Designing a minibinder against a SnoaL-like domain-containing protein

The target was a SnoaL-like domain-containing protein from Betaproteobacteria.

Target sequence: MTLDQLICFYNDFAPDSVARFPEFYSADAYFKDPFNEVRGITAIQRIFTHMFGQVAEPRFVVTEKVVDQHGAMLVWEFYFRVRLWGKGKAQVMRGVSHLRFDAEGKVNYHRDYWDTGEELYMKLPGLGTLMRGLRRVLAA

Starting binder sequence: QSPAEAESEGMQAVHQGYFAITDEIAEYLEENGPGDTEGAKEKFKAFALKFVPEEDAEKAAEEFEAAL

Predicted complex (target, then binder):
């Protein structure tokens, strides 16, 4: 498996891609994003199955890569739609995936970095106000 | 449970619930007509009240309705 093949996997990412994670990820791979931290392909597959159930027309676009002897940083845009708003309301999130590979070239470490406020909460109607209100409740 | 852990868990619940409620509201409008924005607002407000007081829930629901 090459980095270019992995990038193609991400750029072609769709609901049927979830079954293909074992082609690219080690069985014990670590995954973390702003909402999840898990280990193992089965747990990773659940995260992405859930994500595909939440959004319509998901599409990753890897726009830049930085690679060294220790791994890769992939800069991406994630496009999706919320079913409720339908046509003309595609959303975009921007982020970075930090990847490390095992001796067989499979991903064994994957951490997504993105700003939840800027990329999600401020973009979705009512969500920013909910998150701010929740913070006030929990801080009290 | 630490304050940071409580905040993280609460935000995850709002995040996941938000996508679920928008999907439920989409079904509601398909079944009852896309013009029932008041019904949609009330469904969203009921969801918001699970997490925040009335004032915040109403404001969030108003913002949600305005985007419909």
């Amino acid at each position: 498996m090459t980095l270019d093949q992995l990038i193609c996997f991400y750029n072609d990412f769709a609901p049927d891609s979830v079954a293909r994670f074992p082609e690219f990820y080690s069985a014990d791979a670590y995954f973390k994003d702003p909402f999840n931290e898990v280990r193992g392909i089965t747990a990773i597959q659940r995260i992405f199955t859930h994500m595909f159930g939440q959004v319509a027309e998901p599409r990753f676009v890897v726009t830049e890569k930085v690679v060294d002897q220790h791994g890769a940083m992939l800069v991406w845009e994630f496009y999706f739609r919320v079913r409720l708003w339908g046509k003309g309301k595609a959303q975009v999130m921007r982020g970075v995936s930090h990847l490390r590979f095992d001796a067989e070239g499979k991903v064994n470490y994957h951490r997504d970095y993105w700003d939840t406020g800027e990329e999600l909460y401020m973009k979705l109607p009512g969500l920013g106000t909910l998150m701010r209100g929740l913070r006030r409740v929990l801080a009290a | 449970q630490s304050p940071a852990e409580a905040e993280s868990e609460g935000m995850q619940a709002v995040h996941q619930g938000y996508f679920a409620i928008t999907d439920e509201i989409a079904e509601y409008l398909e079944e009852n007509g896309p013009g029932d924005t008041e019904g949609a607002k009330e469904k969203f407000k009921a969801f918001a009240l699970k997490f925040v007081p009335e004032e915040d829930a109403e404001k969030a629901a108003e913002e949600f309705e305005a985007a419909l």

Every structure and binding outcome described here was predicted by computation rather than measured.

1. The first variant was Q12L+F44L+D56L. In the starting binder, Gln12 hydrogen-bonded to the backbone of target Phe35, Phe44 rested on target Leu130, and Asp56 formed a salt bridge with target Arg136. Predicted affinity was essentially unchanged, and the starting design remained the incumbent. Leu12 lay against target Phe35, Leu44 had no stable contact, and Leu56 only grazed the target. New nonpolar contact may have offset the lost interactions.

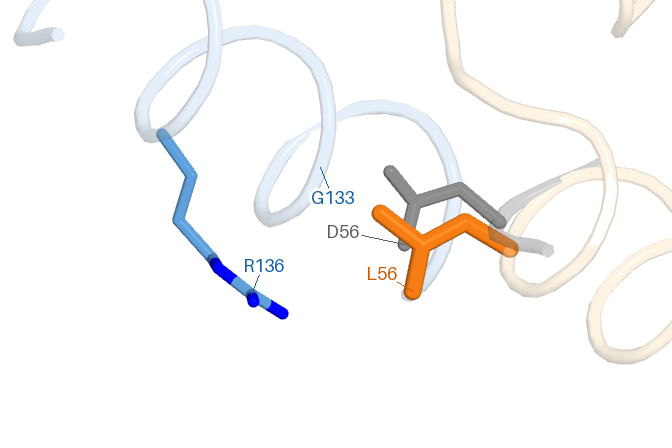
D56L beside target Gly133 and Arg136, with the old side chain gray, the new one orange and target residues blue. Each close-up shows one of several predicted models, with close polar atoms joined by dashes; the description keeps to bonds found in a majority of the models.

2. E27Q+A48L changed binder Glu27, which formed a salt bridge with target Arg83, and Ala48, which touched target Leu130. Computed binding went down sharply. The variant could not be placed reliably on the target, so its contacts offered no explanation. Lost charge pairing and crowding by the larger leucine were both possible causes.

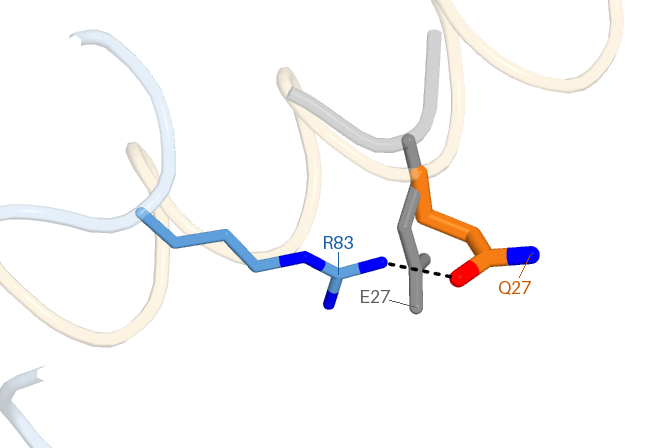
E27Q shown with target Arg83.

3. F19L+F47W+F64Q replaced a phenylalanine in each binder helix. Phe19 had contacted target Gln54 and Leu124, Phe47 target Leu130, and Phe64 target Leu84 and Trp85. The variant was predicted to bind far more weakly. Leu19 scarcely reached target Gln54, Trp47 stayed on target Leu130, and Gln64 lay against target Trp85 and Pro125. Removing aromatic bulk at positions 19 and 64 probably weakened nonpolar packing, though neither mutation was isolated.

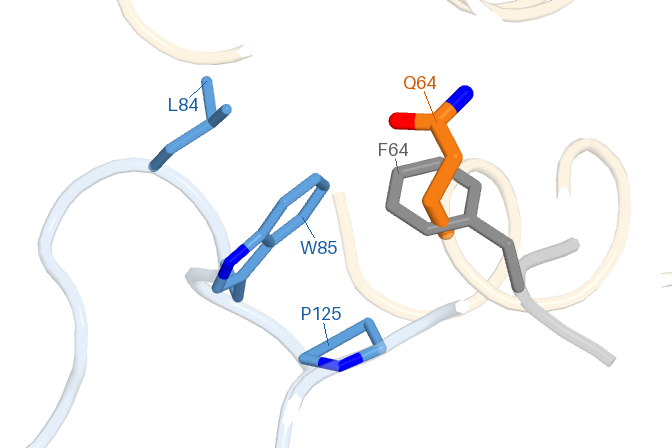
F64Q among target Leu84, Trp85 and Pro125.

4. Next came G10E+Q12H+P34E. Binder Gly10 had only brushed target Leu134, Gln12 had bonded to the backbone of target Phe35, and Pro34, in a binder loop, had no lasting contact. Predicted affinity was higher, and this variant became the incumbent. Glu10 reached target Leu134 and Leu138, His12 leaned on target Phe35, and Glu34 found no steady partner. The carbon portion of Glu10 plausibly filled space that glycine left empty, but the other mutations may also have contributed.

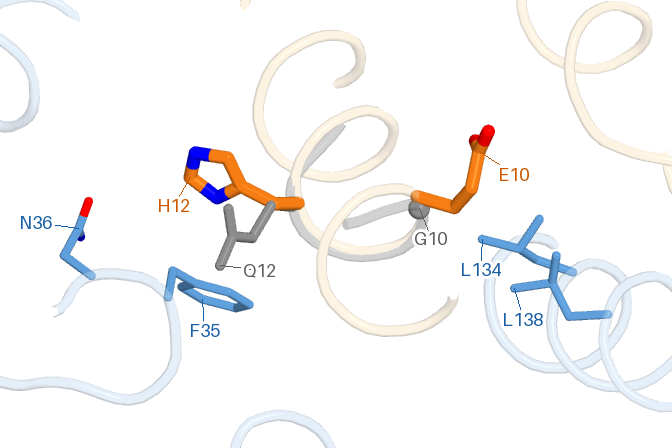
G10E and Q12H with target Phe35, Asn36, Leu134 and Leu138.

5. E10I+Y18D+E63M altered binder Glu10, which lay on target Leu134 and Leu138, and Glu63, which hydrogen-bonded to target Thr129. It also removed Tyr18, which nestled against target Leu124, Pro125 and Leu127 and bonded to that proline's backbone. Predicted affinity was much lower, and no trustworthy bound arrangement emerged. Putting a short, charged aspartate into the tyrosine's nonpolar surroundings was a likely, though unproven, cause.

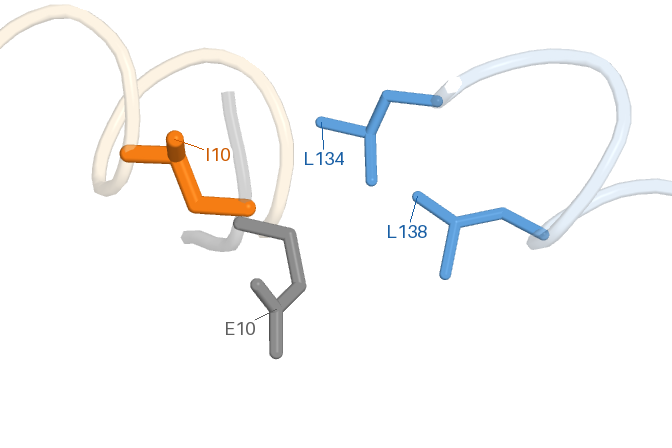
E10I near target Leu134 and Leu138, with the variant overlaid on the earlier design's pose.

6. In H15F+F44H, the binder gave up His15, which contacted target Phe35 and Leu120, and Phe44, which lightly touched target Pro125, Gly126 and Leu130. Together the mutations were expected to hurt binding. Phe15 kept the histidine's partners, while His44 just skimmed target Leu130. These similar contacts did not explain the decline; a poorer fit at position 15 or disturbed packing within the binder was conceivable.

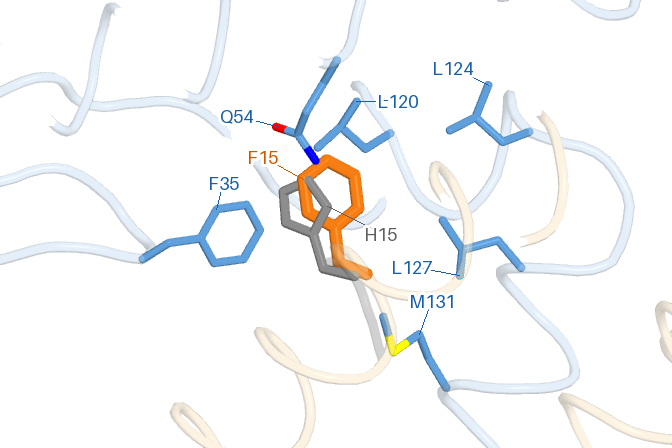
H15F with target Phe35, Gln54, Leu120, Leu124, Leu127 and Met131.

7. Q16M+A67V replaced binder Gln16, which hydrogen-bonded to target His50 and Gln54, and Ala67, which sat against target Trp85 and Pro125. Computed binding went down. Met16 still touched target His50 and made a backbone hydrogen bond with target Gln54, and Val67 retained the alanine's neighbors. Methionine lacks glutamine's side-chain amide, so the missing hydrogen bond to the target histidine may have mattered.

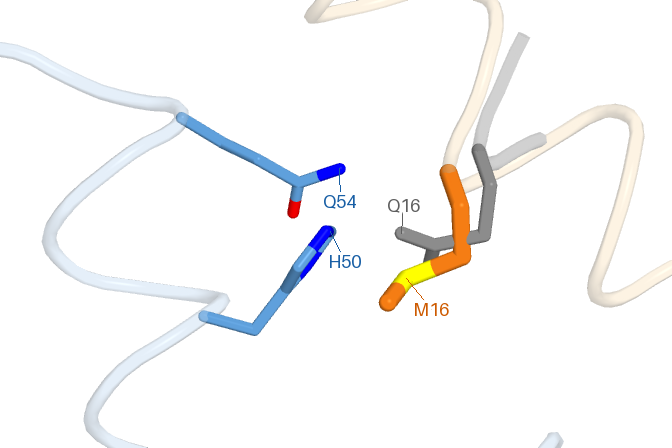
Q16M beside target His50 and Gln54.

8. E7Y+E10M+V14M ran along the binder's first helix. Glu7 had paired with target Arg135 and touched target Leu138, Glu10 had met target Leu134 and Leu138, and Val14 had rested on target Leu130, Met131 and Leu134. This variant was predicted to bind more weakly. All the new side chains kept those nonpolar partners, but Tyr7 lost the salt bridge. Extra hydrophobic bulk apparently did not compensate for removing acidic groups near the arginine.

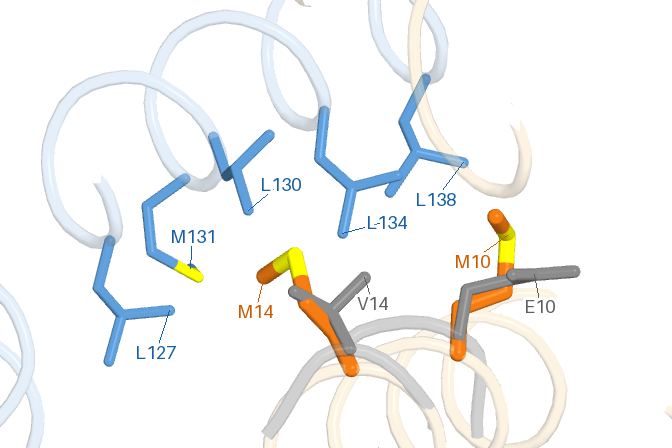
V14M and E10M with target Leu127, Leu130, Met131, Leu134 and Leu138.

9. M11N+F19L+E27K changed binder Met11, which contacted target Tyr121, Met131 and Arg135; Phe19, which contacted target Gln54 and Val82; and Glu27, the salt-bridge partner of target Arg83. Computed binding went down steeply. Of those target partners, Asn11 kept only Met131 and Leu19 only Gln54, while Lys27 brought a positive charge close to Arg83. Reduced packing and charge repulsion probably acted together.

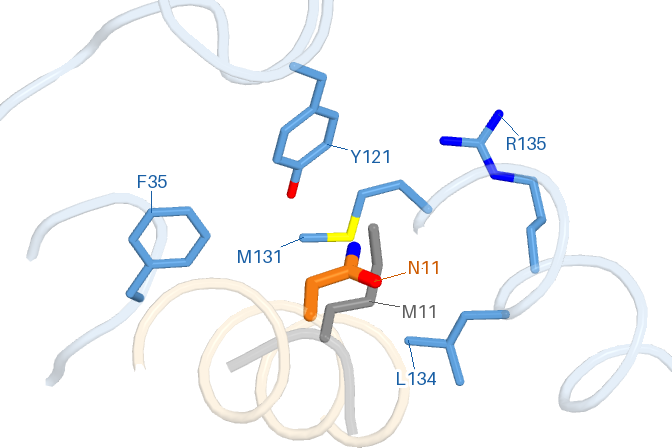
M11N with target Phe35, Tyr121, Met131, Leu134 and Arg135.

10. The single mutation H15L replaced the binder histidine lying against target Phe35 and Leu120. The variant was predicted to bind more tightly and became the incumbent. Leu15 touched the same residues, which suggested a better match to an existing site. An aliphatic side chain probably suited these nonpolar neighbors because it is less costly to withdraw from water than a polar imidazole.

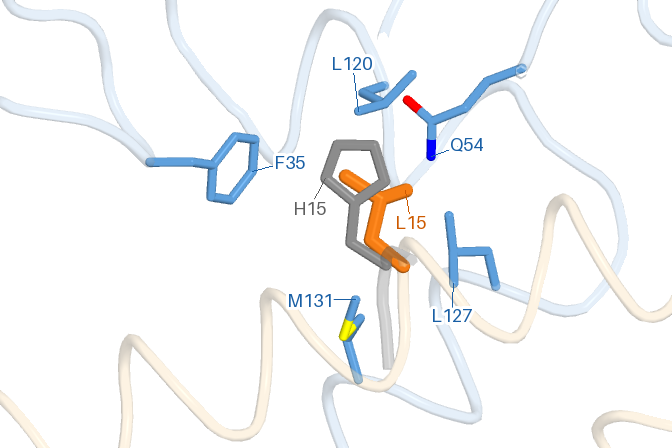
H15L among target Phe35, Gln54, Leu120, Leu127 and Met131.

11. M11E+F51K put charges in place of binder Met11, then resting on target Met131 and Arg135, and Phe51, which grazed target Leu134 and Val137. Computed binding went up, and both mutations were carried forward. Glu11 formed a salt bridge with target Arg135, hydrogen-bonded to target Tyr121, and packed against that tyrosine and target Met131. Lys51 remained peripheral, and binder Ser8 gained a hydrogen bond to the backbone of target Pro34. Glutamate seemed to add polar partners while preserving packing, although its effect was not separated from the lysine's.

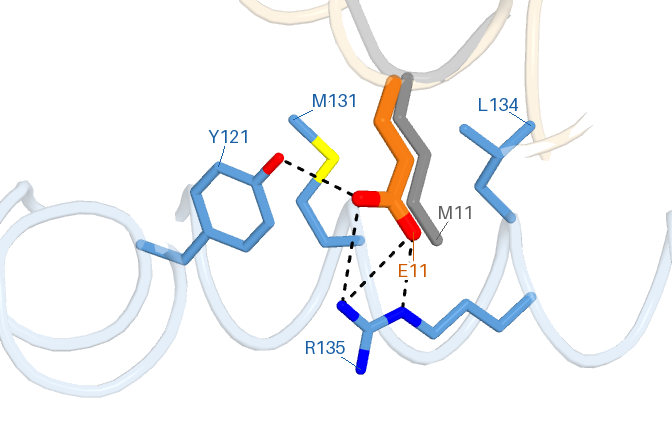
M11E with target Tyr121, Met131, Leu134 and Arg135.

12. E34D shortened binder Glu34, a loop residue in marginal contact with target Lys87. Predicted affinity hardly moved, so the incumbent was retained. Asp34 had no persistent target contact, consistent with a position that contributed little to the interface.

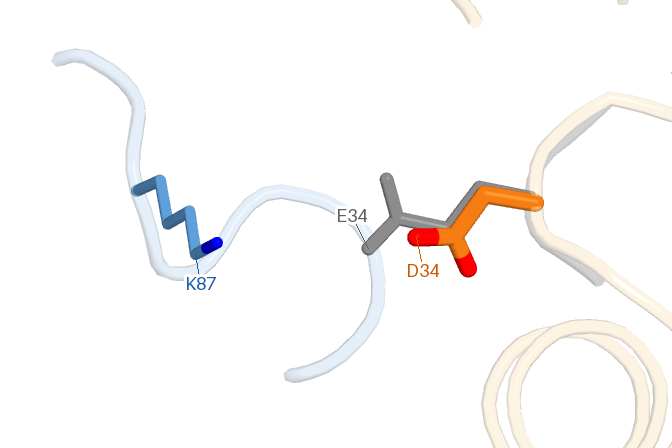
E34D shown with target Lys87.

13. Q16S shortened binder Gln16, which hydrogen-bonded to target His50. This mutation alone was expected to hurt binding severely. No dependable pose was obtained, leaving the new contacts unknown. Serine is polar but was probably too short to reach the histidine. Taken with the earlier methionine variant, this suggested that the site needed both length and hydrogen bonding.

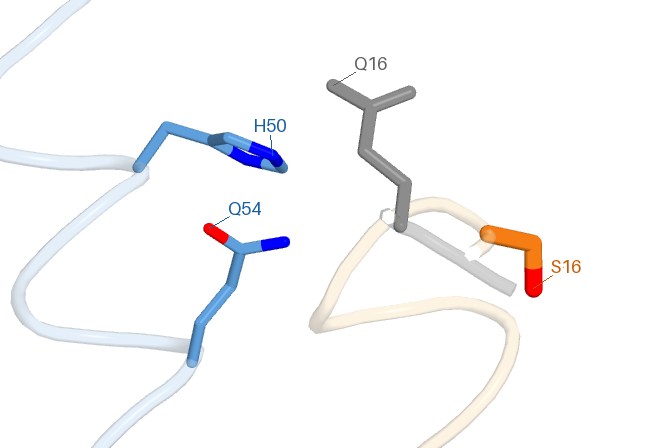
Q16S near target His50 and Gln54, with the variant overlaid on the earlier design's pose.

14. E7Q+E30D modified two binder salt-bridge residues: Glu7, which paired with target Arg135 and touched target Leu138, and Glu30, which paired with target Arg83. Computed binding stayed about level, and the incumbent stood. Gln7 kept only the leucine contact, while Asp30 preserved its bridge. Binder Glu11, also paired with target Arg135, may have made the charge at position 7 dispensable.

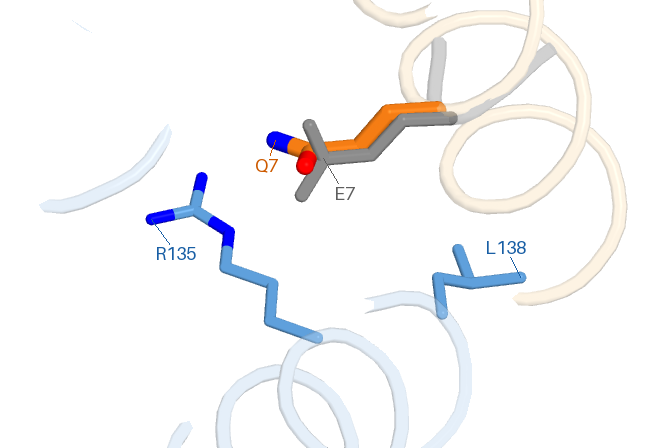
E7Q beside target Arg135 and Leu138.

15. T22W enlarged binder Thr22, which sat against target Val82, Leu84 and Trp85. Predicted affinity was far lower. Trp22 kept those neighbors and added target Pro125, but binder Phe19 lost target Val55, and binder Ala26 and Glu30 lost their packing and salt bridge, respectively, with target Arg83. The bulky indole probably pushed neighboring parts of the interface apart.

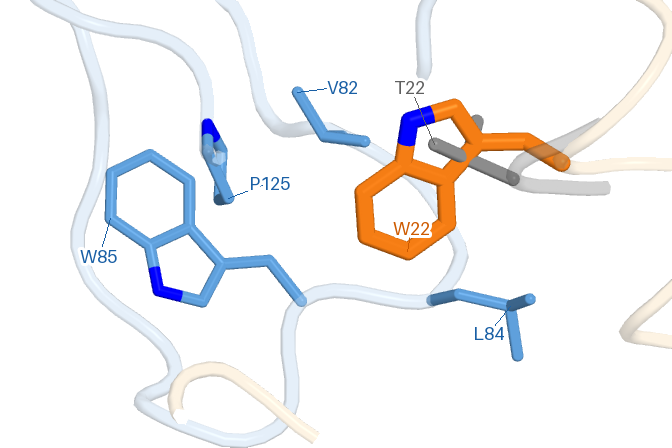
T22W with target Val82, Leu84, Trp85 and Pro125.

16. L15F+F19H changed binder Leu15, which contacted target Phe35 and Leu120, and Phe19, then surrounded by target Gln54, Val55, Phe80, Val82 and Leu124. The variant was predicted to bind much more weakly. The binder shifted, neither new residue held a steady contact, and binder Ser8, Glu11 and Gln16 lost their hydrogen bonds to the target. A larger group at position 15 and a more polar one at 19 may together have unseated the first helix.

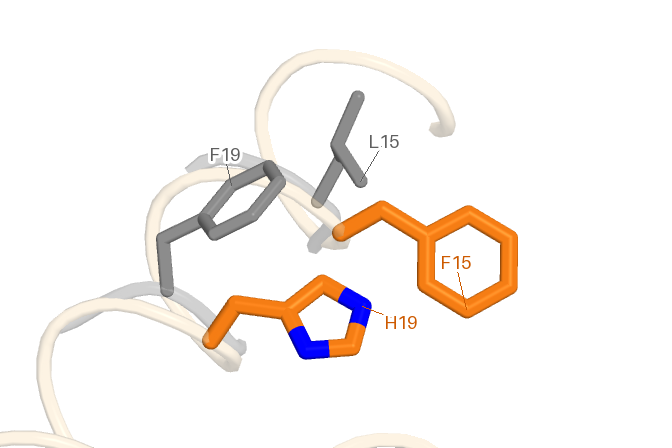
L15F and F19H, with the old binder overlaid on the new pose and no target residue near enough to be drawn.

17. L15E+V52L replaced binder Leu15, on target Phe35 and Leu120, and the loop residue Val52, on target Leu130, Gly133 and Leu134. Computed binding went down. Glu15 kept the same neighbors, Leu52 lost target Leu134, and binder Glu7 lost its bridge to target Arg135, although binder Asp23 gained one to target Arg83. Placing a carboxylate against nonpolar side chains was a plausible cost, but the loop mutation could also have contributed.

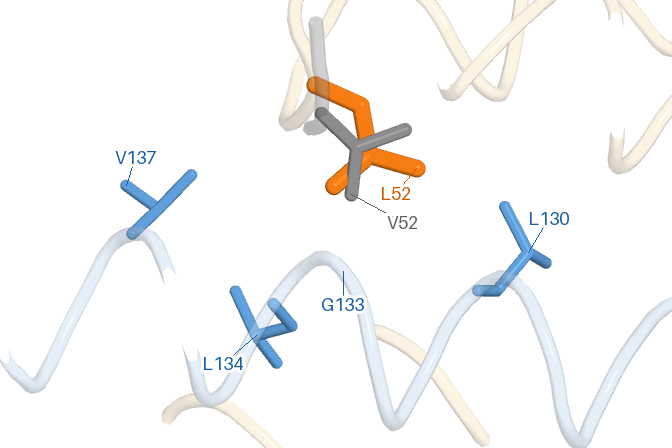
V52L with target Leu130, Gly133, Leu134 and Val137.

The best design overall was variant 11, carrying G10E+M11E+Q12H+H15L+P34E+F51K. Its predicted affinity was far higher than that of the starting design, and its interface was modelled with confidence.

Final binder sequence: QSPAEAESEEEHAVLQGYFAITDEIAEYLEENGEGDTEGAKEKFKAFALKKVPEEDAEKAAEEFEAAL

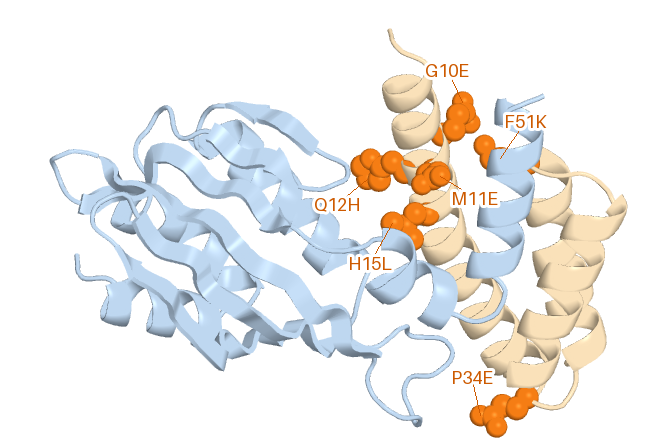
The final complex, with the target pale blue, the binder pale orange and side chains that differ from the start shown as orange spheres.

The predictions favored an interface carried mainly by the binder's first helix. Its nonpolar center placed Val14 on target Leu130, Met131 and Leu134, and Leu15 on target Phe35 and Leu120. The aromatic Tyr18 lay around target Pro125, and Phe19 among target Val55, Phe80, Val82 and Leu124, although both were only ever changed alongside other residues. The favored polar side chains were long enough to reach specific partners: Gln16 to target His50, and Glu11 to target Tyr121 and Arg135. Either acid at binder position 30 paired with target Arg83. Binder Val52 and Phe64 supplied further nonpolar contact, while position 34 appeared to matter little.

Single mutations gave the clearest predicted preferences: leucine over histidine at binder position 15, glutamine over serine at 16, and compact threonine over tryptophan at 22. The combined mutations argued more tentatively against charge at 15 or 18, phenylalanine at 15, smaller or more polar residues at 19, and positive charge beside target Arg83.